# Antibody substitutions against a TonB C-terminal domain

The target is a bacterial TonB C-terminal domain-containing protein.

Target sequence: MQKVEGPRGNANVAVESQRGGKVGNAAAVVQRMRAGFRNCYQKGLNENPDAQGSVRLTIEVGPGGEVRNVTAVPSGTLPPSVVACVQARARAAQFDPPEGGSAAIVVPVTFVKQ

Starting Fv, with heavy chain (HC) and light chain (LC) each numbered sequentially: VH: QVQLKESGPGLVAPSQSLSITCTVSGFSLTSYEVNWVRQPPGKGLEWLGMILPDGYTAYNSALKSRLSISKDNSKSQVFLKMNSLHTDDTARYYCARRHNFLLDYWGQGTTLTVSS VL: DIQMTQSPASLSASVGETVTITCRASGNIYKNLAWYQQKQGKSPQLLVYYASSLADGVPSRFSGSGSGTQYSLKINSLQPEDFGSYYCQHYVEAPRTFGGGTKLEIK

The predicted pose of the binder on its target:
């Protein structure tokens, strides 16, 4: 099949806040997930070329640095499949153990069509 | 139309406290983060702190013990308070909206002079 | 905290010249870098985000680049309206510190 592609997407991420205990490698882990989040968005653009928006993640981190829960709040016109894909990738992350045994890391993920 | 406007006392004596109000319009403080930035005369920009839609705050580490940021969502106002003023705190103080990680709209700033 | 070291602190150039301003971060900021322009007596304005993307309305003679800890802003074919001060800022996490600034003056 000829490569006739829809619009290309990108993802911007950062650590907006860390609540509870501090996680020393939070920024590094979040930035390593960016490519996966972009891939989630690209799949959504292939289904709906007008998809755009953001997902605000709250990542709850347990005593061993394991992700216990991910809350995902979307805005814009993102298909539910993109939101679920982003949430699943964040759920699979591993962080350094938080000081004090728990943390919540707030990560806005903003998608930009190119 | 998004606008931010700072207002403050203009002139304050050393050791006193400062309160500057940022009044916003065209957006909701429950949806957008607001940042405070200052600029001493002839010098560069210094990030002071921020307040998130849910009220979470973060501050410049060097100034944290003297700074407090709060807001009143219903009045569309953000407040910067600074204790124990020094003459070094003389600067133009800006508030700015943050959207998609970026300070996309800035107020015109208000000048604070700390002098006896 | 991540500190930004911006150079040069001041720069003189003529209209039509090409200039480059640099920022170095004390730790990896993963292209989470913005450039702001401040004209004399005015509030700062967003110029570049995510190291290389131009804000709306910014002329294509501006370009940003970099990755990791090293970033630069290039201005091709300087125009009279480009003189002023330039600041980088990282936003990888809080505190979101600024570089020290570069004052670009007409020669």
């Amino acid at each position: 099949m000829q490569k006739v592609e829809g619009p290309r997407g990108n993802a911007n991420v950062a650590v907006e806040s860390q609540r509870g205990g501090k996680v020393g490698n939070a920024a590094a882990v979040v930035q390593r997930m960016r490519a996966g989040f972009r891939n989630c968005y690209q799949k959504g653009l292939n289904e709906n070329p007008d998809a755009q928006g953001s997902v605000r993640l709250t990542i709850e981190v347990g005593p061993g640095g394991e992700v216990r829960n991910v809350t995902a709040v979307p805005s814009g016109t993102l298909p539910p499949s993109v939101v679920a894909c982003v949430q699943a990738r964040a759920r699979a992350a591993q962080f350094d153990p938080p000081e004090g045994g728990s943390a919540a890391i707030v990560v806005p993920v903003t998608f930009v069509k190119q | 139309q998004v606008q931010l406007k700072e207002s403050g006392p203009g002139l304050v004596a050393p050791s006193q406290s400062l309160s500057i109000t940022c009044t916003v319009s065209g957006f909701s403080l429950t949806s957008y983060e607001v940042n405070w930035v200052r600029q001493p005369p002839g010098k560069g920009l210094e990030w002071l702190g921020m307040i998130l839609p849910d009220g979470y705050t973060a501050y410049n580490s060097a100034l944290k013990s003297r700074l407090s940021i709060s807001k009143d969502n219903s009045k569309s106002q953000v407040f910067l308070k600074m204790n124990s003023l020094h003459t070094d705190d003389t600067a133009r103080y800006y508030c700015a909206r943050r959207h998609n990680f970026l300070l996309d709209y800035w107020g015109q700033g208000t000048t604070l002079t700390v002098s006896s | 905290d991540i500190q930004m070291t911006q150079s040069p602190a001041s720069l003189s150039a003529s209209v039509g010249e090409t200039v480059t301003i640099t920022c170095r971060a004390s730790g990896n900021i993963y292209k989470n870098l913005a450039w702001y322009q401040q004209k004399q007596g005015k509030s700062p304005q967003l110029l570049v985000y995510y190291a290389s993307s131009l804000a709306d309305g910014v002329p294509s003679r501006f370009s940003g680049s970099g990755s990791g800890t090293q970033y630069s802003l290039k201005i091709n074919s300087l125009q009279p309206e480009d003189f002023g001060s330039y600041y980088c800022q990282h936003y990888v996490e809080a505190p979101r510190t600024f570089g020290g600034g570069t004052k670009l003056e007409i020669k």

All structures and changes in binding described here are predicted, not measured.

## Trial 1: HC Pro53Leu

What does leucine do at this CDR-H2 position?

Result: The predicted effect is neutral, and the starting design remains the running best. Proline has no steady contact, and leucine only grazes target Arg56. New polar contacts elsewhere bring no net gain.

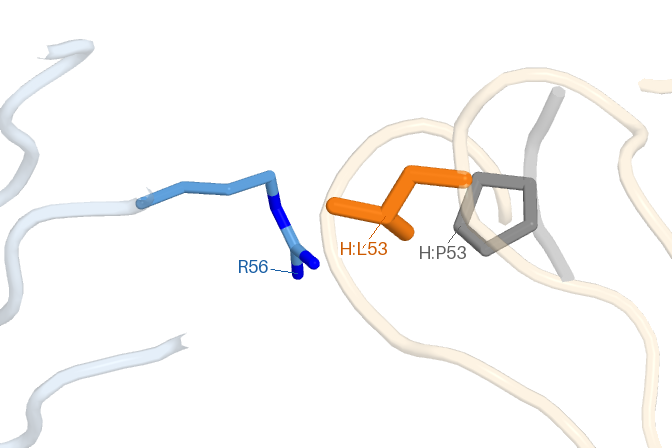
HC Pro53Leu beside target Arg56, with the old side chain gray, the new one orange and target residues blue. Dashes in these pictures mark polar contacts in a single prediction; the description keeps to bonds found in a majority of the models.

## Trial 2: HC Asn100Ser

How does serine fare in CDR-H3?

Result: It scores far below the running best and is dropped. Asparagine hydrogen-bonds to and packs against target Thr110, while the variant has no reliable pose. Serine may be too short to replace it.

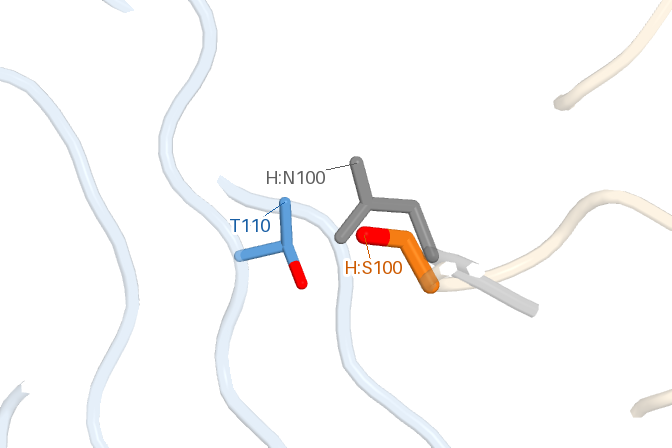
HC Asn100Ser, laid onto the earlier pose, with target Thr110.

## Trial 3: HC Leu52Asp

What follows from adding an acid to CDR-H2?

Result: The predicted effect is negative, so leucine stays. Aspartate forms salt bridges with target Arg19 and Arg56, but replaces packing on target Glu16 with a like charge. With HC Glu33 also near Glu16, acids may be too crowded.

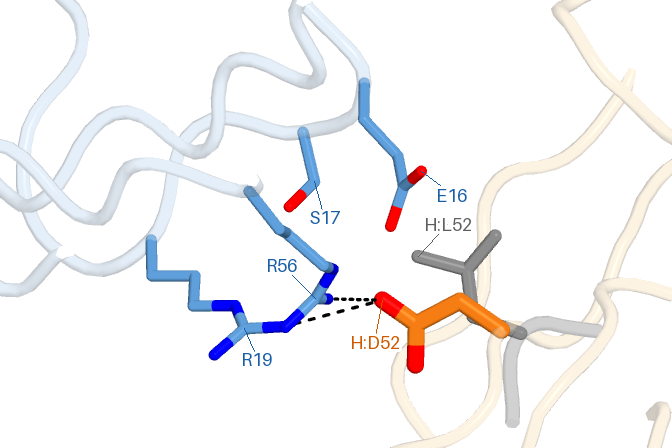
HC Leu52Asp with target Glu16, Ser17, Arg19 and Arg56.

## Trial 4: HC unchanged, LC Arg96Ala

What happens when this CDR-L3 side chain shrinks?

Result: The variant scores above the running best and replaces it. Arginine only brushes target Val15 and Glu16, and alanine makes no steady contact. The contacts do not explain the gain.

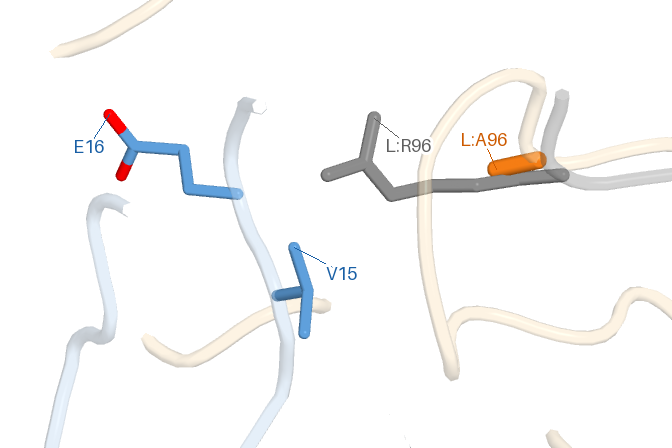
LC Arg96Ala near target Val15 and Glu16.

## Trial 5: HC Glu33Ile/Leu52Glu/Ala58Asn/Arg98Lys

How do substitutions across all three HC loops combine?

Result: The predicted effect is positive, and all four carry forward. HC Ile33 packs against target Glu16, removing a like charge. HC Glu52 brings its own charge near Glu16, but hydrogen-bonds to target Ser17 and pairs with Arg19. HC Lys98 grazes Glu16, and HC Asn58 has no steady contact. Relocating the acid may help, though no substitution is isolated.

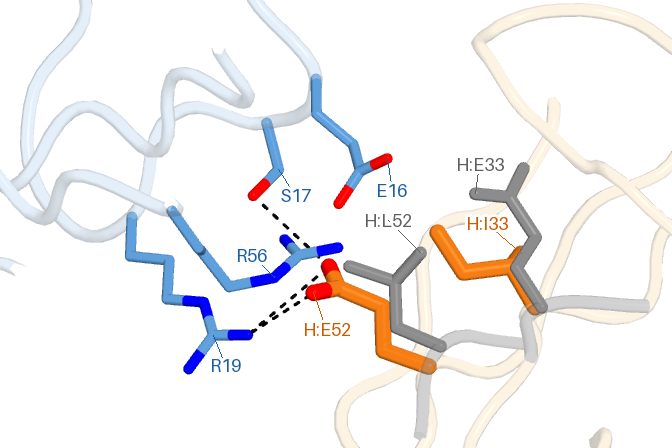
HC Leu52Glu/Glu33Ile with target Glu16, Ser17, Arg19 and Arg56.

## Trial 6: HC Ile33Val/Glu52Arg/Tyr56Asn, LC Tyr91Phe

What does this set, including a charge reversal, do?

Result: It scores far below the running best, lacks a dependable pose and is discarded. HC Arg52 could repel target Arg19, which glutamate pairs with, and HC Asn56 lacks the ring that rests on Arg19. The other two positions may also contribute.

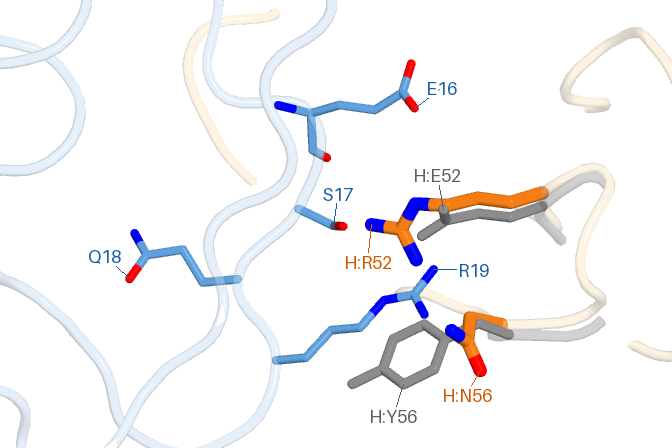
HC Glu52Arg/Tyr56Asn, laid onto the earlier pose, with target Glu16, Ser17, Gln18 and Arg19.

## Trial 7: HC Glu52Gln/Asp54Trp/Tyr56Trp, LC Val92Trp

How do a glutamine and three tryptophans fare?

Result: The predicted effect is strongly negative, and none is kept. The pose is uncertain. Both acids that pair with target Arg19 are gone, and tryptophan might disturb the backbone hydrogen bond between LC Val92 and target Val15.

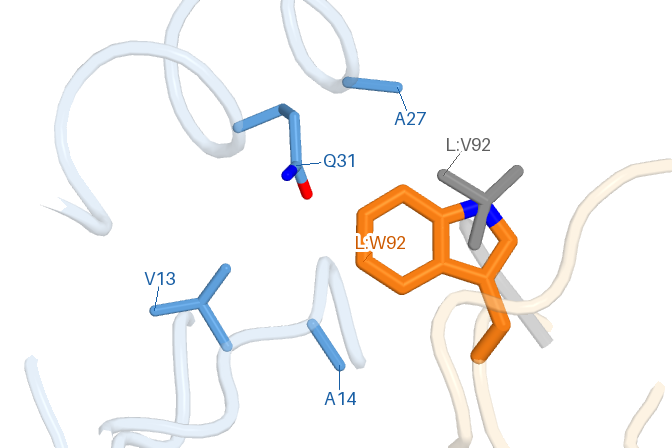
LC Val92Trp with target Val13, Ala14, Ala27 and Gln31.

## Trial 8: HC Tyr56Gly/Phe101Met

What comes of replacing these two aromatics?

Result: The pair scores far below the running best, which stands. Glycine gives up the packing on target Arg19. Methionine keeps target Ala14 and Pro108 and reaches Glu16, but loses Asn12 and Val13. Either missing ring could be responsible.

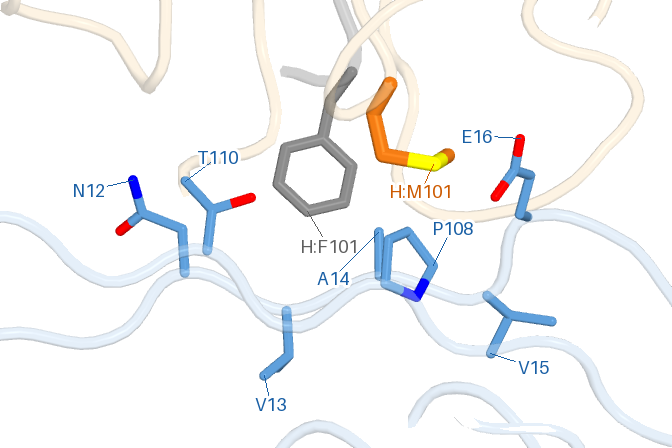
HC Phe101Met with target Asn12 through Glu16, Pro108 and Thr110.

## Trial 9: HC Asn58Thr/Leu102Pro, LC Ser53Asn/Ala94Lys

What is the effect of changing four loops together?

Result: The prediction is negative, and the set is dropped. LC Lys94 gains a salt bridge and a backbone hydrogen bond with target Glu16, while the other three make little or no contact. LC Tyr50 loses its hydrogen bond to target Arg34, and proline might reshape CDR-H3, but the cause is unclear.

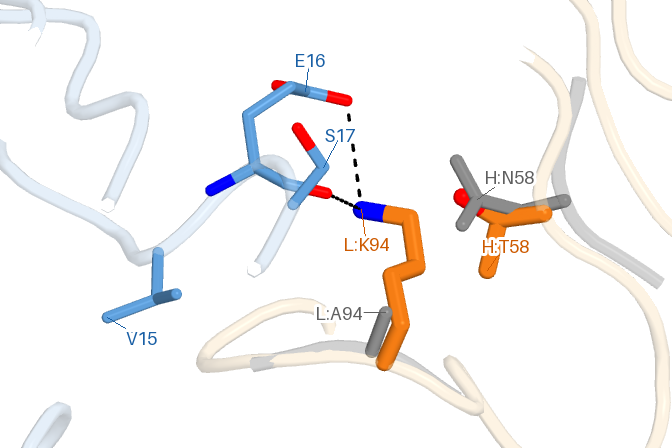
LC Ala94Lys and HC Asn58Thr with target Val15, Glu16 and Ser17.

## Trial 10: HC Ile33Pro/Pro53Thr

What if CDR-H1 gains a proline and CDR-H2 loses one?

Result: This design scores above the running best and takes its place. HC Pro33 touches target Glu16 more lightly than isoleucine does, and HC Thr53 just reaches target Arg56. Meanwhile HC Glu52, Tyr56 and Asn100 gain packing on target Glu16, Ser17 and Thr110, respectively, suggesting an indirect benefit from loop shape.

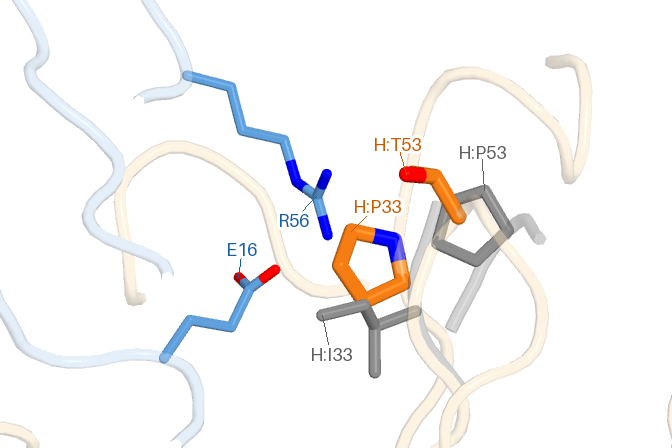
HC Ile33Pro/Pro53Thr with target Glu16 and Arg56.

## Trial 11: HC Tyr56Ser/Asn100His

How do these two polar replacements fare?

Result: The predicted effect is strongly negative, and both are rejected. Histidine keeps the packing on target Thr110 and adds a hydrogen bond. Serine hydrogen-bonds to target Arg19, but loses tyrosine's packing on Ser17 and Arg19 and its bond to the Gln18 backbone. That loss, with HC Glu52's lost bond to Ser17, may outweigh the gains.

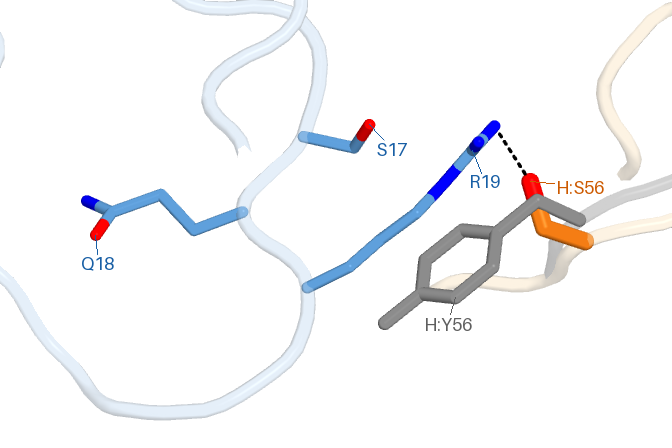
HC Tyr56Ser with target Ser17, Gln18 and Arg19.

## Trial 12: HC Met50Ala/Glu52Ser/Phe101Asn, LC Tyr30Asn

What happens with four smaller side chains?

Result: The variant scores far below the running best and is set aside. No reliable pose emerges. The substitutions remove the acid pairing with target Arg19 and Arg56, the ring spanning Asn12 to Ala14, Pro108 and Thr110, and the ring on Gln31, probably leaving too little support.

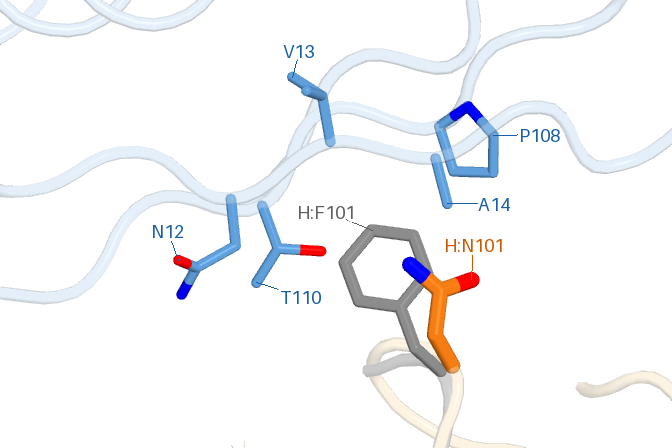
HC Phe101Asn, laid onto the earlier pose, with target Asn12, Val13, Ala14, Pro108 and Thr110.

## Trial 13: HC Phe101Ile, LC Tyr30Arg/Tyr50Glu/Val92Ile

What do two isoleucines and two charges do?

Result: The predicted effect is strongly negative, so the running best holds. The pose is unresolved. Isoleucine is hydrophobic but lacks the flat face of HC Phe101, and charged residues replace the LC tyrosines on target Gln31 and Asn12. Any of the four could matter.

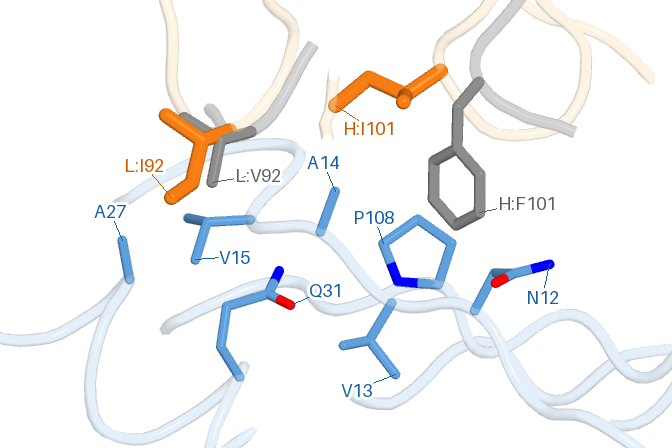
HC Phe101Ile and LC Val92Ile, laid onto the earlier pose, with target Asn12 through Val15, Ala27, Gln31 and Pro108.

## Trial 14: HC Asn58Thr, LC Asn32Asp

How does replacing two asparagines turn out?

Result: It scores far below the running best, with no trustworthy pose, and is dropped. HC Asn58 only skims target Glu16 and Ser17, as LC Asn32 does Val13 and Gln31. Trial 9 keeps a pose with HC Thr58, which tentatively points to the new LC charge beside uncharged target residues.

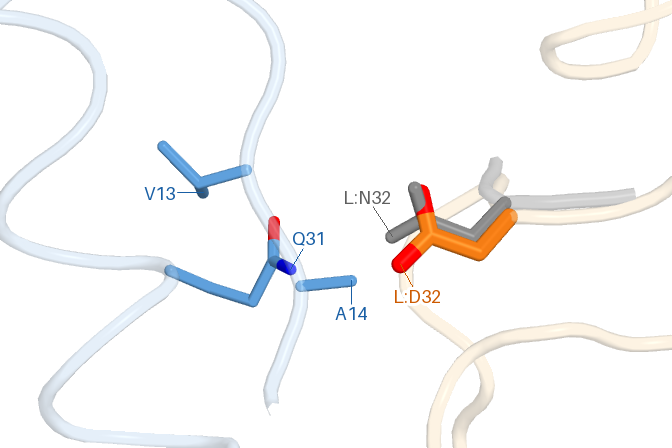
LC Asn32Asp, laid onto the earlier pose, with target Val13, Ala14 and Gln31.

## Trial 15: HC Tyr56Ile, LC Tyr30Phe

What happens when two tyrosines become nonpolar residues?

Result: The predicted effect is strongly negative, and both tyrosines stay. LC Phe30 keeps target Gln31 and adds Ala28. HC Ile56 still packs on target Arg19 but loses Ser17 and the Gln18 backbone bond, making it the likelier cause.

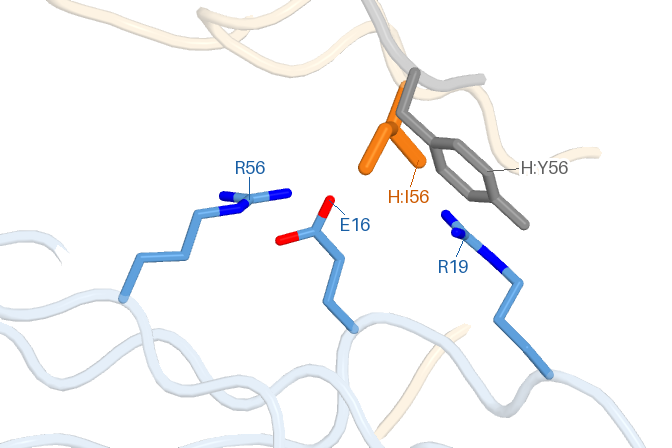
HC Tyr56Ile with target Glu16, Arg19 and Arg56, the old binder laid onto the new pose.

## Trial 16: HC Glu52Leu

How does the original leucine fare now?

Result: Leucine scores below the running best, so glutamate stays. Packing on target Glu16 survives, but the Ser17 hydrogen bond and the Arg19 and Arg56 salt bridges vanish, as does HC Lys98's bridge to Glu16. In this setting, the acid's partners appear to outweigh its repulsion from Glu16.

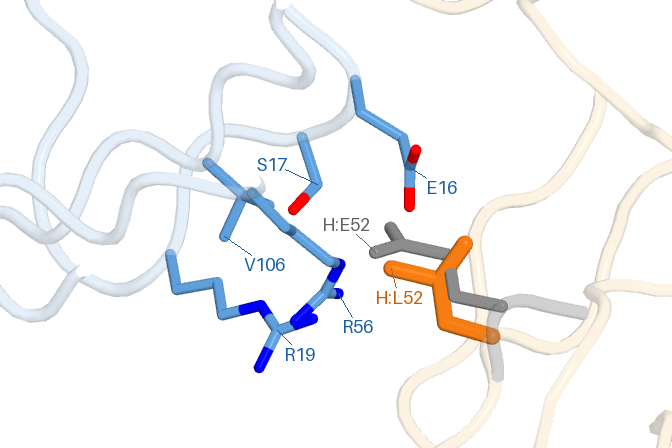
HC Glu52Leu with target Glu16, Ser17, Arg19, Arg56 and Val106.

## Trial 17: HC Tyr56Trp/Phe101Tyr, LC Tyr30Glu/Tyr50Gln

What follows from aromatic swaps in HC and polar ones in LC?

Result: The predicted effect is strongly negative, and nothing carries forward. No pose is dependable. The larger HC side chains may fit poorly, while the LC loses its rings on target Gln31 and Asn12. These effects cannot be separated.

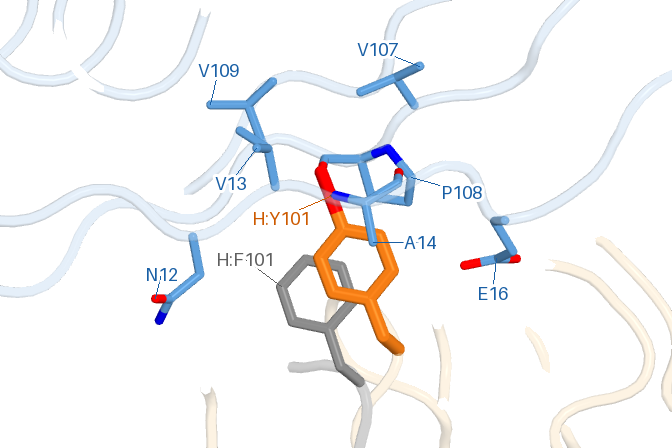
HC Phe101Tyr with target Asn12, Val13, Ala14, Glu16 and Val107 through Val109.

## Trial 18: HC Glu52Asp, LC Glu93Asp

What does shortening two acids do?

Result: The variant scores about level with the running best, which is retained. HC Asp52 keeps both arginine salt bridges but loses target Ser17 and the packing on Glu16. LC Asp93 turns faint contacts into packing on target Val15 and a hydrogen bond to Gln18, possibly compensating.

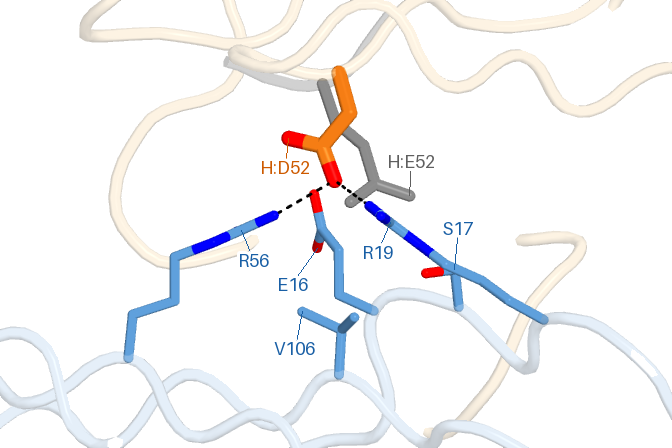
HC Glu52Asp with target Glu16, Ser17, Arg19, Arg56 and Val106.

## The overall best design

The trial 10 design is best, scoring far above the start with a confidently predicted interface. It carries HC Glu33Pro/Leu52Glu/Pro53Thr/Ala58Asn/Arg98Lys and LC Arg96Ala.

Final sequence: VH: QVQLKESGPGLVAPSQSLSITCTVSGFSLTSYPVNWVRQPPGKGLEWLGMIETDGYTNYNSALKSRLSISKDNSKSQVFLKMNSLHTDDTARYYCARKHNFLLDYWGQGTTLTVSS VL: DIQMTQSPASLSASVGETVTITCRASGNIYKNLAWYQQKQGKSPQLLVYYASSLADGVPSRFSGSGSGTQYSLKINSLQPEDFGSYYCQHYVEAPATFGGGTKLEIK

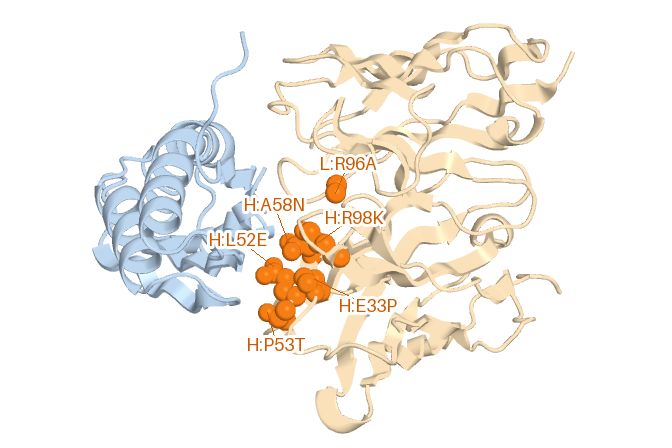
The final complex, with the target pale blue, the binder pale orange and side chains that differ from the start as orange spheres.

## What this target wants

The predictions favor acids at HC 52 and 54, facing target Arg19 and Arg56. Near target Glu16, they favor an uncharged HC 33, with HC Lys98 supplying a salt bridge. They also favor HC Asn100 against target Thr110 and alanine over arginine at LC 96.

Aromatics carry much of the modelled packing: HC Tyr56 along target Ser17 to Arg19, HC Phe101 across Asn12 to Ala14, Pro108 and Thr110, LC Tyr30 on Gln31, and LC Tyr50 on Asn12. Every variant replacing one scores far lower, though always alongside other substitutions. LC Val92 adds a backbone hydrogen bond to target Val15.

The predictions argue against removing those rings, shortening HC Asn100 to serine, crowding acids around target Glu16 and, more tentatively, placing an acid at LC 32. An extra salt bridge does not guarantee better predicted binding.